# Fitting a minibinder to a DUF6950 family protein

How can a small helical protein grip a surface that mixes aromatic rings, positive charges and exposed backbone? Rings offer nonpolar contact, while charged and polar groups need partners to replace the water they lose. This site, on a DUF6950 family protein from Hoeflea, presents all three. Every effect on binding described here comes from structures computed by a model, not from laboratory measurement.

The target sequence: MSAPVNRAATVSGIVRTARAETYVYGSNDCFFLGLKVIDALNGTSHVKTYSGAYRTLKGAQRALRKRGHTSIVTLYAGLLPQIPWGRARIGDLAVVDVDGVEHVGVHGGQAWMSITESGPVTWPLHMAKAAFKV

The starting binder, 66 residues long: MSIYEEAKKAVEKAKEEVKKNPDPEVLQKYVRIINGFIDSVPGDDETQNLIYKLKDSFVDVYYEAQ

Backbone model:
């Protein structure tokens, strides 16, 4: 199967939609932002798999442990090839630690783009603790 | 000079700079510059792929210099 014709537009649209919607753990959060990008680019159904799995940050951490992971890094390593962040392209994903909490960011060309309870954020590319090819 | 030739020149400079100082912030600086060239030719997959190859070669030099 070939990649989507306009990868950059697809990724931009997903991020823009996520940033325009209300932040909700378990449906419109940084983890689901990453899943939506994976599903759109690779034709998978990960959003469906995780739908309803949690409603809080602690619930998200429990859901991760229930699936055998203590980190988003190990979960993504089972789904995607891991790459150095310097090789990442628009639509690739990163895990970033902020104040002891892992977050997912989407490569936007100049920075990792994401959403938080406090609104839209970006992080410098070098802040990625792990990056993954989508 | 074509966008590809401009990108190639920037990559050559980027390689020299990371050899001098293989620091993640220097890598980020030049990755962002090279990504800018890719972004400047939307829909030109051939040119974008060539610039991605240039970018990958630069990133390899960075990791070899660490």
């Amino acid at each position: 199967m070939s990649a989507p014709v306009n990868r950059a537009a697809t990724v931009s649209g997903i991020v823009r939609t996520a940033r325009a919607e209300t932040y909700v753990y378990g449906s419109n959060d940084c983890f689901f932002l990453g899943l939506k990008v994976i599903d759109a680019l690779n034709g998978t159904s990960h959003v469906k798999t995780y739908s309803g799995a949690y409603r809080t940050l602690k619930g998200a951490q429990r859901a991760l442990r229930k699936r055998g992971h203590t980190s988003i890094v190990t979960l993504y390593a089972g789904l995607l090839p891991q790459i150095p962040w310097g090789r990442a392209r628009i639509g690739d994903l990163a895990v970033v630690d902020v104040d002891g909490v892992e977050h997912v960011g989407v490569h936007g060309g100049q920075a990792w783009m994401s959403i938080t309870e406090s609104g839209p954020v970006t992080w410098p590319l070098h802040m990625a603790k792990a990056a993954f090819k989508v | 000079m074509s966008i590809y030739e401009e990108a190639k020149k920037a990559v050559e400079k980027a390689k020299e700079e990371v050899k001098k100082n293989p620091d993640p912030e220097v890598l980020q600086k030049y990755v962002r510059i090279i990504n800018g060239f890719i972004d400047s030719v939307p829909g030109d997959d051939e040119t974008q792929n060539l610039i991605y190859k240039l970018k990958d070669s630069f990133v390899d030099v960075y990791y070899e210099a660490q």

The binder's second helix faces the target's Trp85, Gly109, Gln110 and His126, and its third runs along the target's Pro84 to Arg89. Residues numbered 84 or higher always belong to the target, and lower numbers to the binder. Each mutant is made from, and compared with, the best design so far, called the template.

## Glutamine in place of Tyr63

Glutamine in place of Tyr63 leaves predicted binding about the same. Both side chains rest against the target's Pro84, which suggests that this third-helix contact needs no aromatic ring. The template keeps tyrosine.

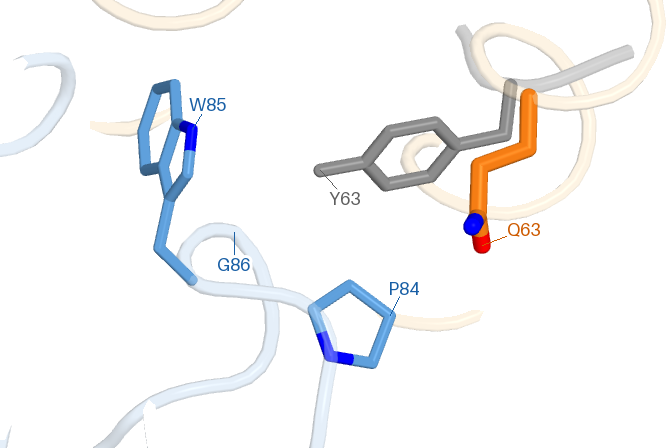
Glutamine in place of Tyr63 near Pro84, Trp85 and Gly86, with the old side chain gray, the new one orange and target residues blue. Here and below, any dashes link polar atoms that lie close in one sampled model; the text goes by what most predictions agree on, which may be fewer bonds.

## Glycine in place of Pro24

With glycine in place of Pro24, the design is predicted to bind worse. Proline only grazes the target's Trp85 and His126, and the mutant cannot be placed reliably. Glycine's flexibility may loosen the start of the second helix. Proline stays.

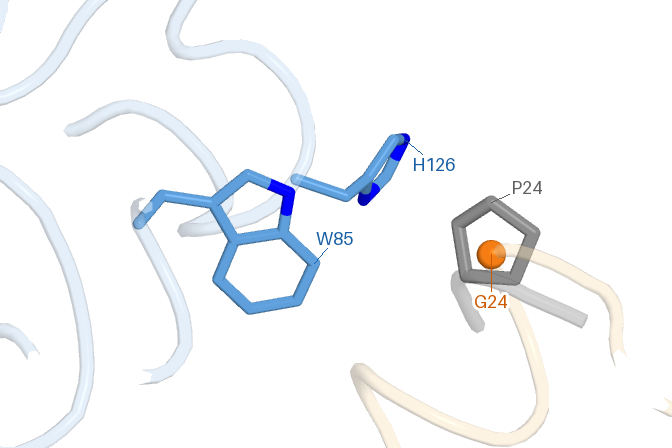
Glycine in place of Pro24, with the target's Trp85 and His126.

## Leucine in place of Asp60

Leucine in place of Asp60 brings a large predicted loss. Aspartate forms a salt bridge from the third helix to the target's Arg87, a pairing that uncharged leucine cannot make. That probably explains why the mutant has no dependable docking position. The mutation is dropped.

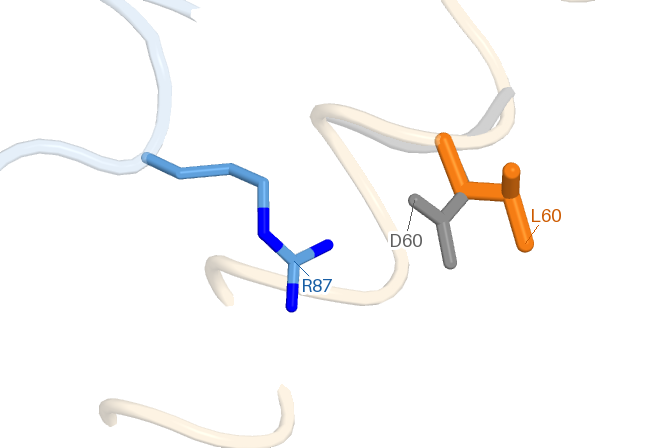
Leucine in place of Asp60 near Arg87, overlaid on the template's pose.

## Arginine in place of Val59

The mutant with arginine in place of Val59 is expected to be a far weaker binder. Valine sits against the target's Gly86 and Arg87. The mutant's placement is uncertain, but a long cation plausibly crowds this spot and repels Arg87. Valine remains.

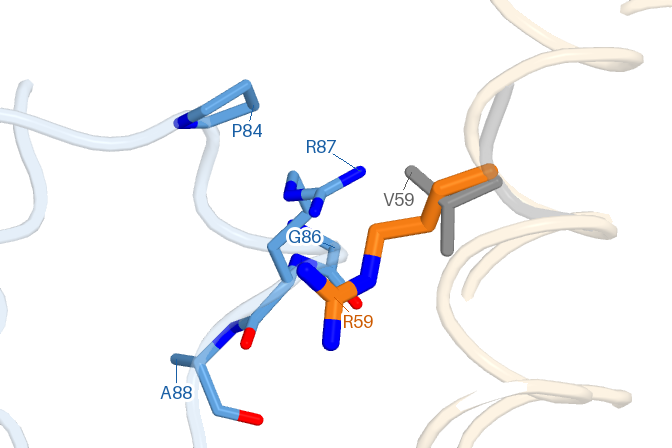
Arginine in place of Val59 near Pro84, Gly86, Arg87 and Ala88, overlaid on the template's pose.

## Histidine in place of Arg32

Histidine in place of Arg32 gives a predicted loss. From the second helix, arginine lies against the target's Gln110 and hydrogen-bonds to it through both backbone and side chain. No trustworthy pose emerges for the mutant, so which interaction matters is unclear. Arginine is retained.

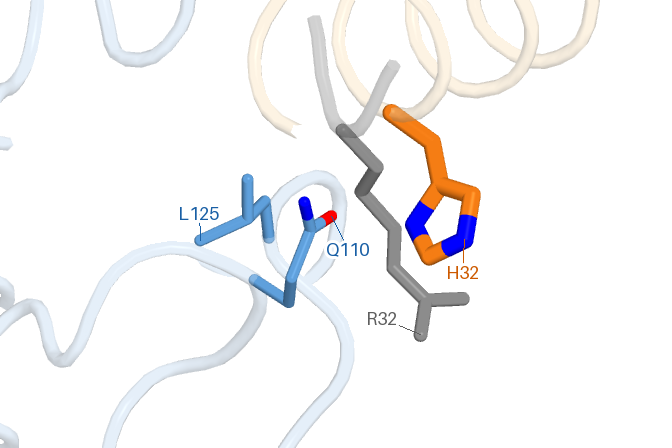
Histidine in place of Arg32, with the target's Gln110 and Leu125.

## Threonine in place of Gln28

With threonine in place of Gln28, the design is predicted to bind far better. Glutamine touches the target's Trp85, Pro124, Leu125 and His126, hydrogen-bonding to the backbone of the last two. Threonine touches only Trp85 and His126. The binder's Val31 now meets Trp85, while Arg32 keeps only its backbone bond to Gln110. A shorter side chain may let the helix settle against the tryptophan. This mutant becomes the template.

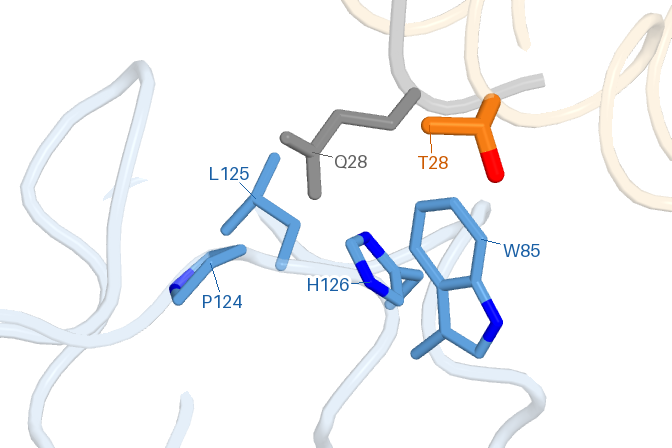
Threonine in place of Gln28, with Trp85, Pro124, Leu125 and His126.

## Methionine in place of Val31

Methionine in place of Val31 causes a large predicted loss. Valine nestles against the target's Trp85, whereas the mutant finds no convincing fit. The longer side chain may hold the second helix away from the ring. Valine is kept.

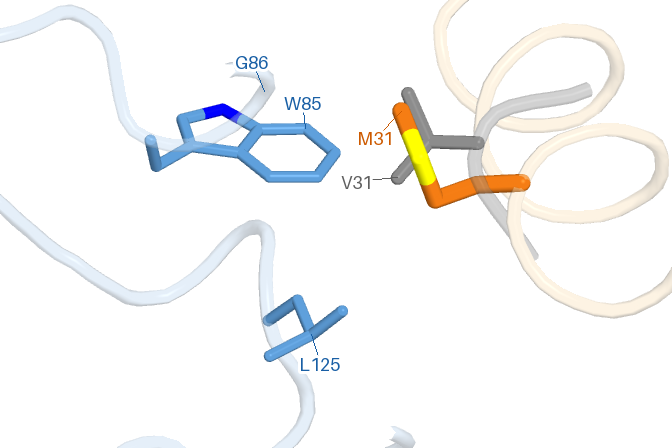
Methionine in place of Val31, with Trp85, Gly86 and Leu125.

## Tyrosine in place of Asp39

Tyrosine in place of Asp39 yields a large predicted gain. Aspartate, late in the second helix, only brushes the target's Gly109 and Gln110. Tyrosine lies against Ile90 and Gly109. Its broad ring probably covers nonpolar surface that a small, charged group cannot use. The mutation joins the template.

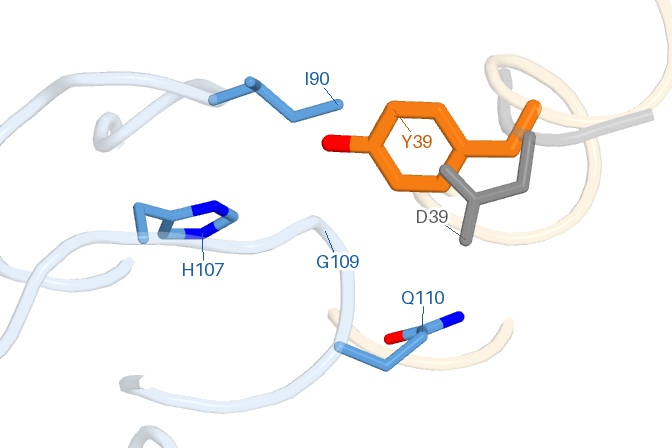
Tyrosine in place of Asp39, with Ile90, His107, Gly109 and Gln110.

## Phenylalanine in place of Leu27

Phenylalanine in place of Leu27 is expected to make a much weaker binder. Leucine contacts the target's Trp85, and phenylalanine reaches Gly86 as well. However, the binder's Lys55 and Asp56 stop packing against Arg87, suggesting that extra bulk on the second helix disturbs the seating of the third. Leucine stays.

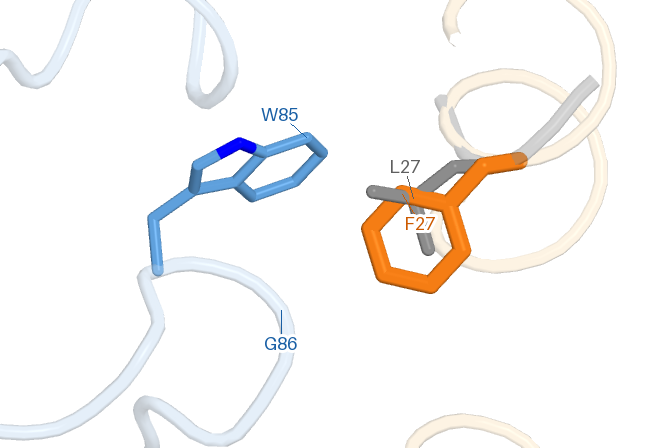
Phenylalanine in place of Leu27, with Trp85 and Gly86.

## Aspartate in place of Asn49

Predicted binding hardly changes with aspartate in place of Asn49. Either residue only skims the target's Arg89 from the third helix, and the binder's Asp56 loses its salt bridge to that arginine. A nearby negative charge apparently offers no net benefit. Asparagine remains.

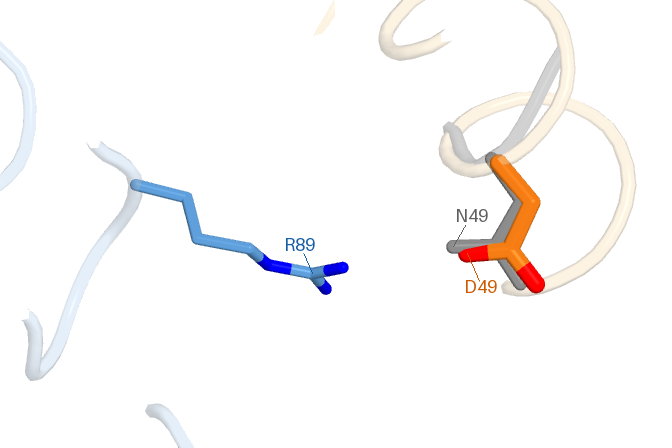
Aspartate in place of Asn49, with the target's Arg89.

## Serine in place of Thr28

With serine in place of Thr28, the design is predicted to bind worse. Serine still touches the target's Trp85 and His126, and the binder's Glu25 gains contact with His126. But Val31 leaves Trp85, and Lys55 no longer leans on Arg87. Threonine's methyl group may help seat the helix, and threonine is retained.

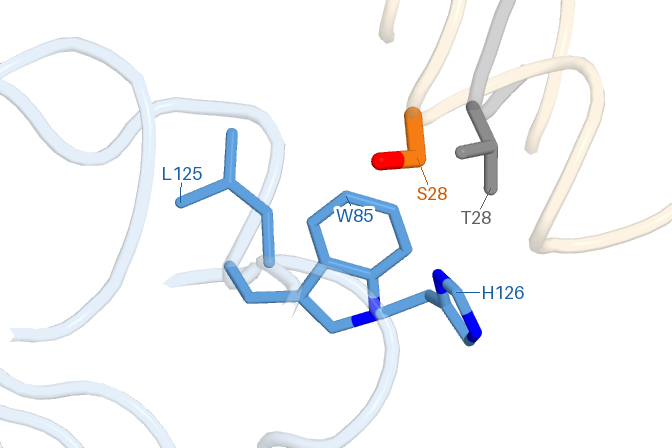
Serine in place of Thr28, with Trp85, Leu125 and His126.

## Tyrosine in place of Thr28

Tyrosine in place of Thr28 produces a predicted loss. It adds the target's Pro124 and Leu125 to threonine's contacts, much as glutamine does. Taken together, the variants suggest that a compact, branched shape matters more here than reach. The template is unchanged.

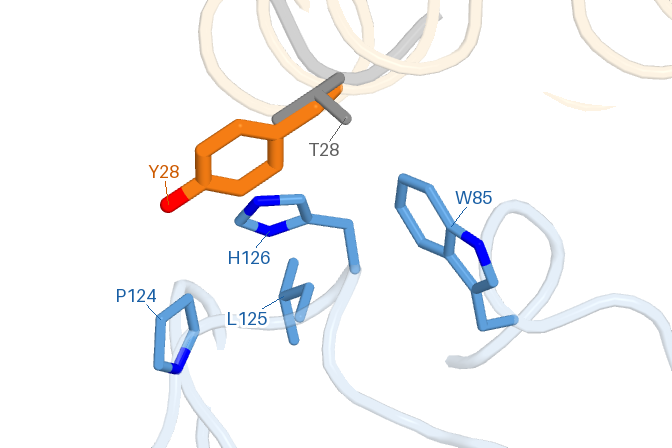
Tyrosine in place of Thr28, with Trp85, Pro124, Leu125 and His126.

## Valine in place of Arg32

The mutant with valine in place of Arg32 is expected to be a weaker binder. Both residues hydrogen-bond through their backbone to the target's Gln110, so the contacts do not explain the result. One possibility is that valine, like histidine, supports a helix less well than arginine, which stays.

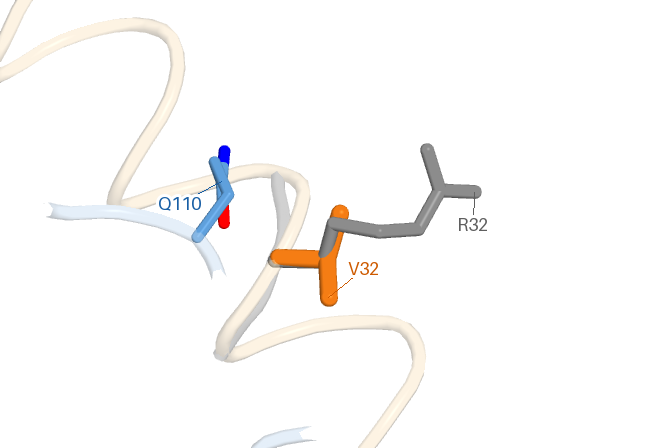
Valine in place of Arg32, with the target's Gln110.

## Arginine in place of Lys55

Arginine in place of Lys55 gives a predicted gain. Lysine, on the third helix, rests against the target's Arg87 and hydrogen-bonds to the backbone of Gly86 and Ala88. Arginine keeps these interactions and also bonds to the backbone of Arg87. Its wide guanidinium group suits a run of carbonyls, which seems to outweigh the like charge of nearby Arg89 and the lost contact between Thr28 and Trp85. This mutant is the new template.

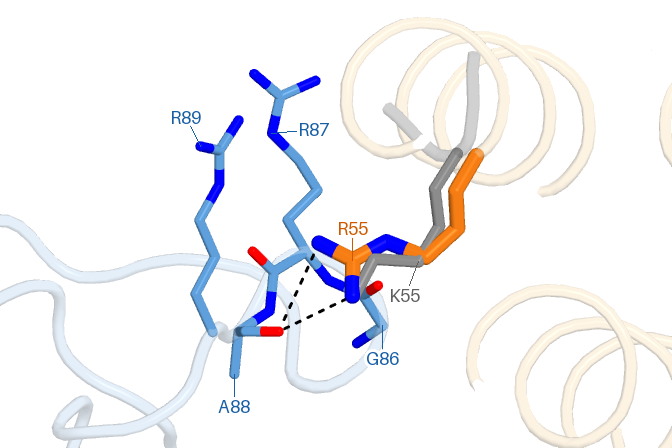
Arginine in place of Lys55, with Gly86, Arg87, Ala88 and Arg89.

## Phenylalanine in place of Tyr52

Phenylalanine in place of Tyr52 is predicted to bind about equally well. Either ring lies against the target's Arg89, so the hydroxyl appears dispensable. The binder's Tyr39 gains a hydrogen bond to the backbone of Ile90, without clear benefit. Tyrosine is kept.

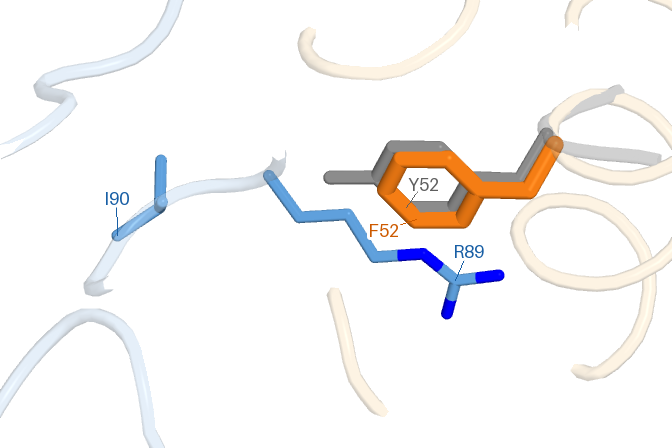
Phenylalanine in place of Tyr52, with Arg89 and Ile90.

## Valine in place of Arg32, alongside Arg55

On the current template, valine in place of Arg32 again brings a predicted loss. Side-chain contact with the target's Gln110 replaces the backbone bond. The binder's Pro24, Glu25 and Thr28 gain interactions with His126, while Val31 leaves Trp85 and Gly86, and Arg55 loses its bond to Gly86. This shift may contribute, though it does not account for the earlier valine result. Arginine remains.

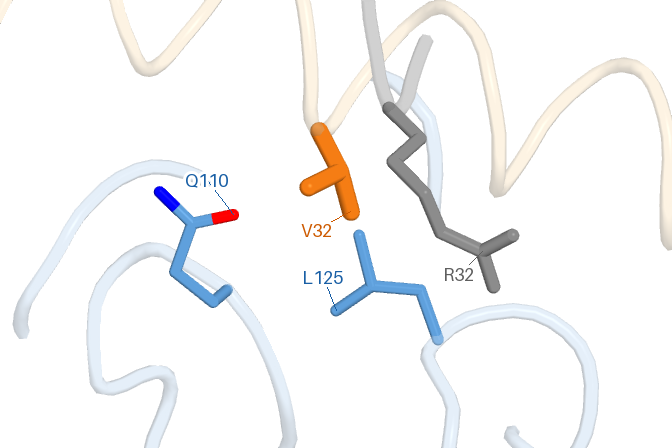
Valine in place of Arg32, with Gln110 and Leu125.

## Alanine in place of Pro24

Alanine in place of Pro24 has little predicted effect. Neither residue makes lasting contact with the target. The earlier glycine result may therefore reflect backbone flexibility more than a need for proline. The mutation is not adopted.

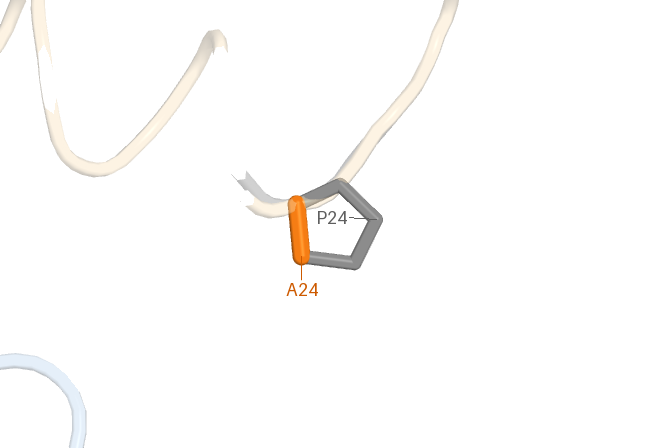
Alanine in place of Pro24, with no target residue close enough to draw.

## Lysine in place of Glu25

With lysine in place of Glu25, expected binding is essentially unchanged. Glutamate has no persistent partner, whereas lysine touches the target's His126. Pro24 also meets His126 and Thr28 hydrogen-bonds to it, but Val31 parts from Trp85 and Gly86, and Arg55 loses its Gly86 bond. These changes may roughly cancel. Glutamate stays.

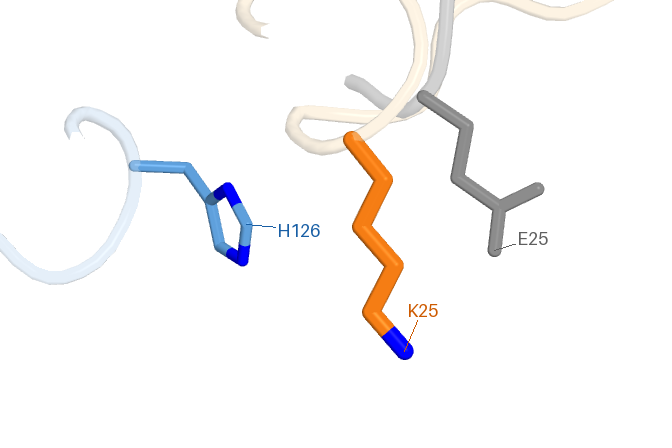
Lysine in place of Glu25, with the target's His126.

## What this target wants from a binder

The best design carries Thr28, Tyr39 and Arg55. It is predicted to bind far better than the starting binder, and its interface is modelled with confidence.

The final sequence: MSIYEEAKKAVEKAKEEVKKNPDPEVLTKYVRIINGFIYSVPGDDETQNLIYKLRDSFVDVYYEAQ

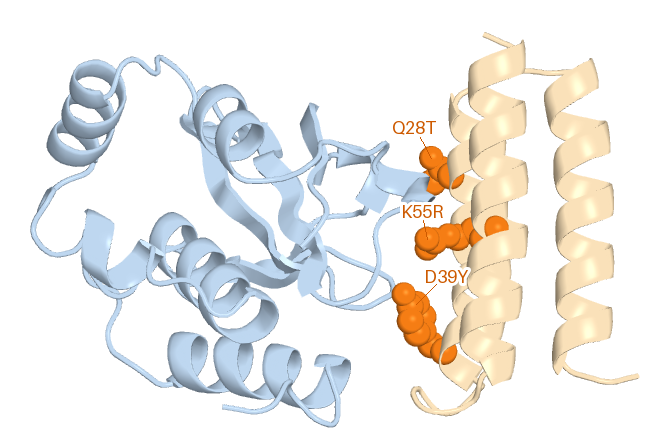
The final complex, with the target pale blue, the binder pale orange and the side chains that differ from the start as orange spheres.

On the binder's second helix, the predictions favor modestly sized residues around the target's Trp85 and His126: leucine at 27, threonine at 28 and valine at 31. They also favor arginine at 32, beside Gln110, and tyrosine at 39, covering Ile90 and Gly109. Asn35 bonds to the backbone of Gly109 but is untested.

On the third helix, they favor arginine at 55 for the target's exposed backbone, compact valine at 59, and aspartate at 60 to pair with Arg87. Asp56, also untested, forms salt bridges with Arg87 and Arg89. Positions 25, 49, 52 and 63 tolerate the substitutions tried.

The predictions argue against extra bulk at 27, 28 or 31, serine at 28, histidine or valine at 32, a long cation at 59, an uncharged leucine at 60 and glycine at 24. Around Trp85, they favor a side chain that fits over one that simply touches more of the target.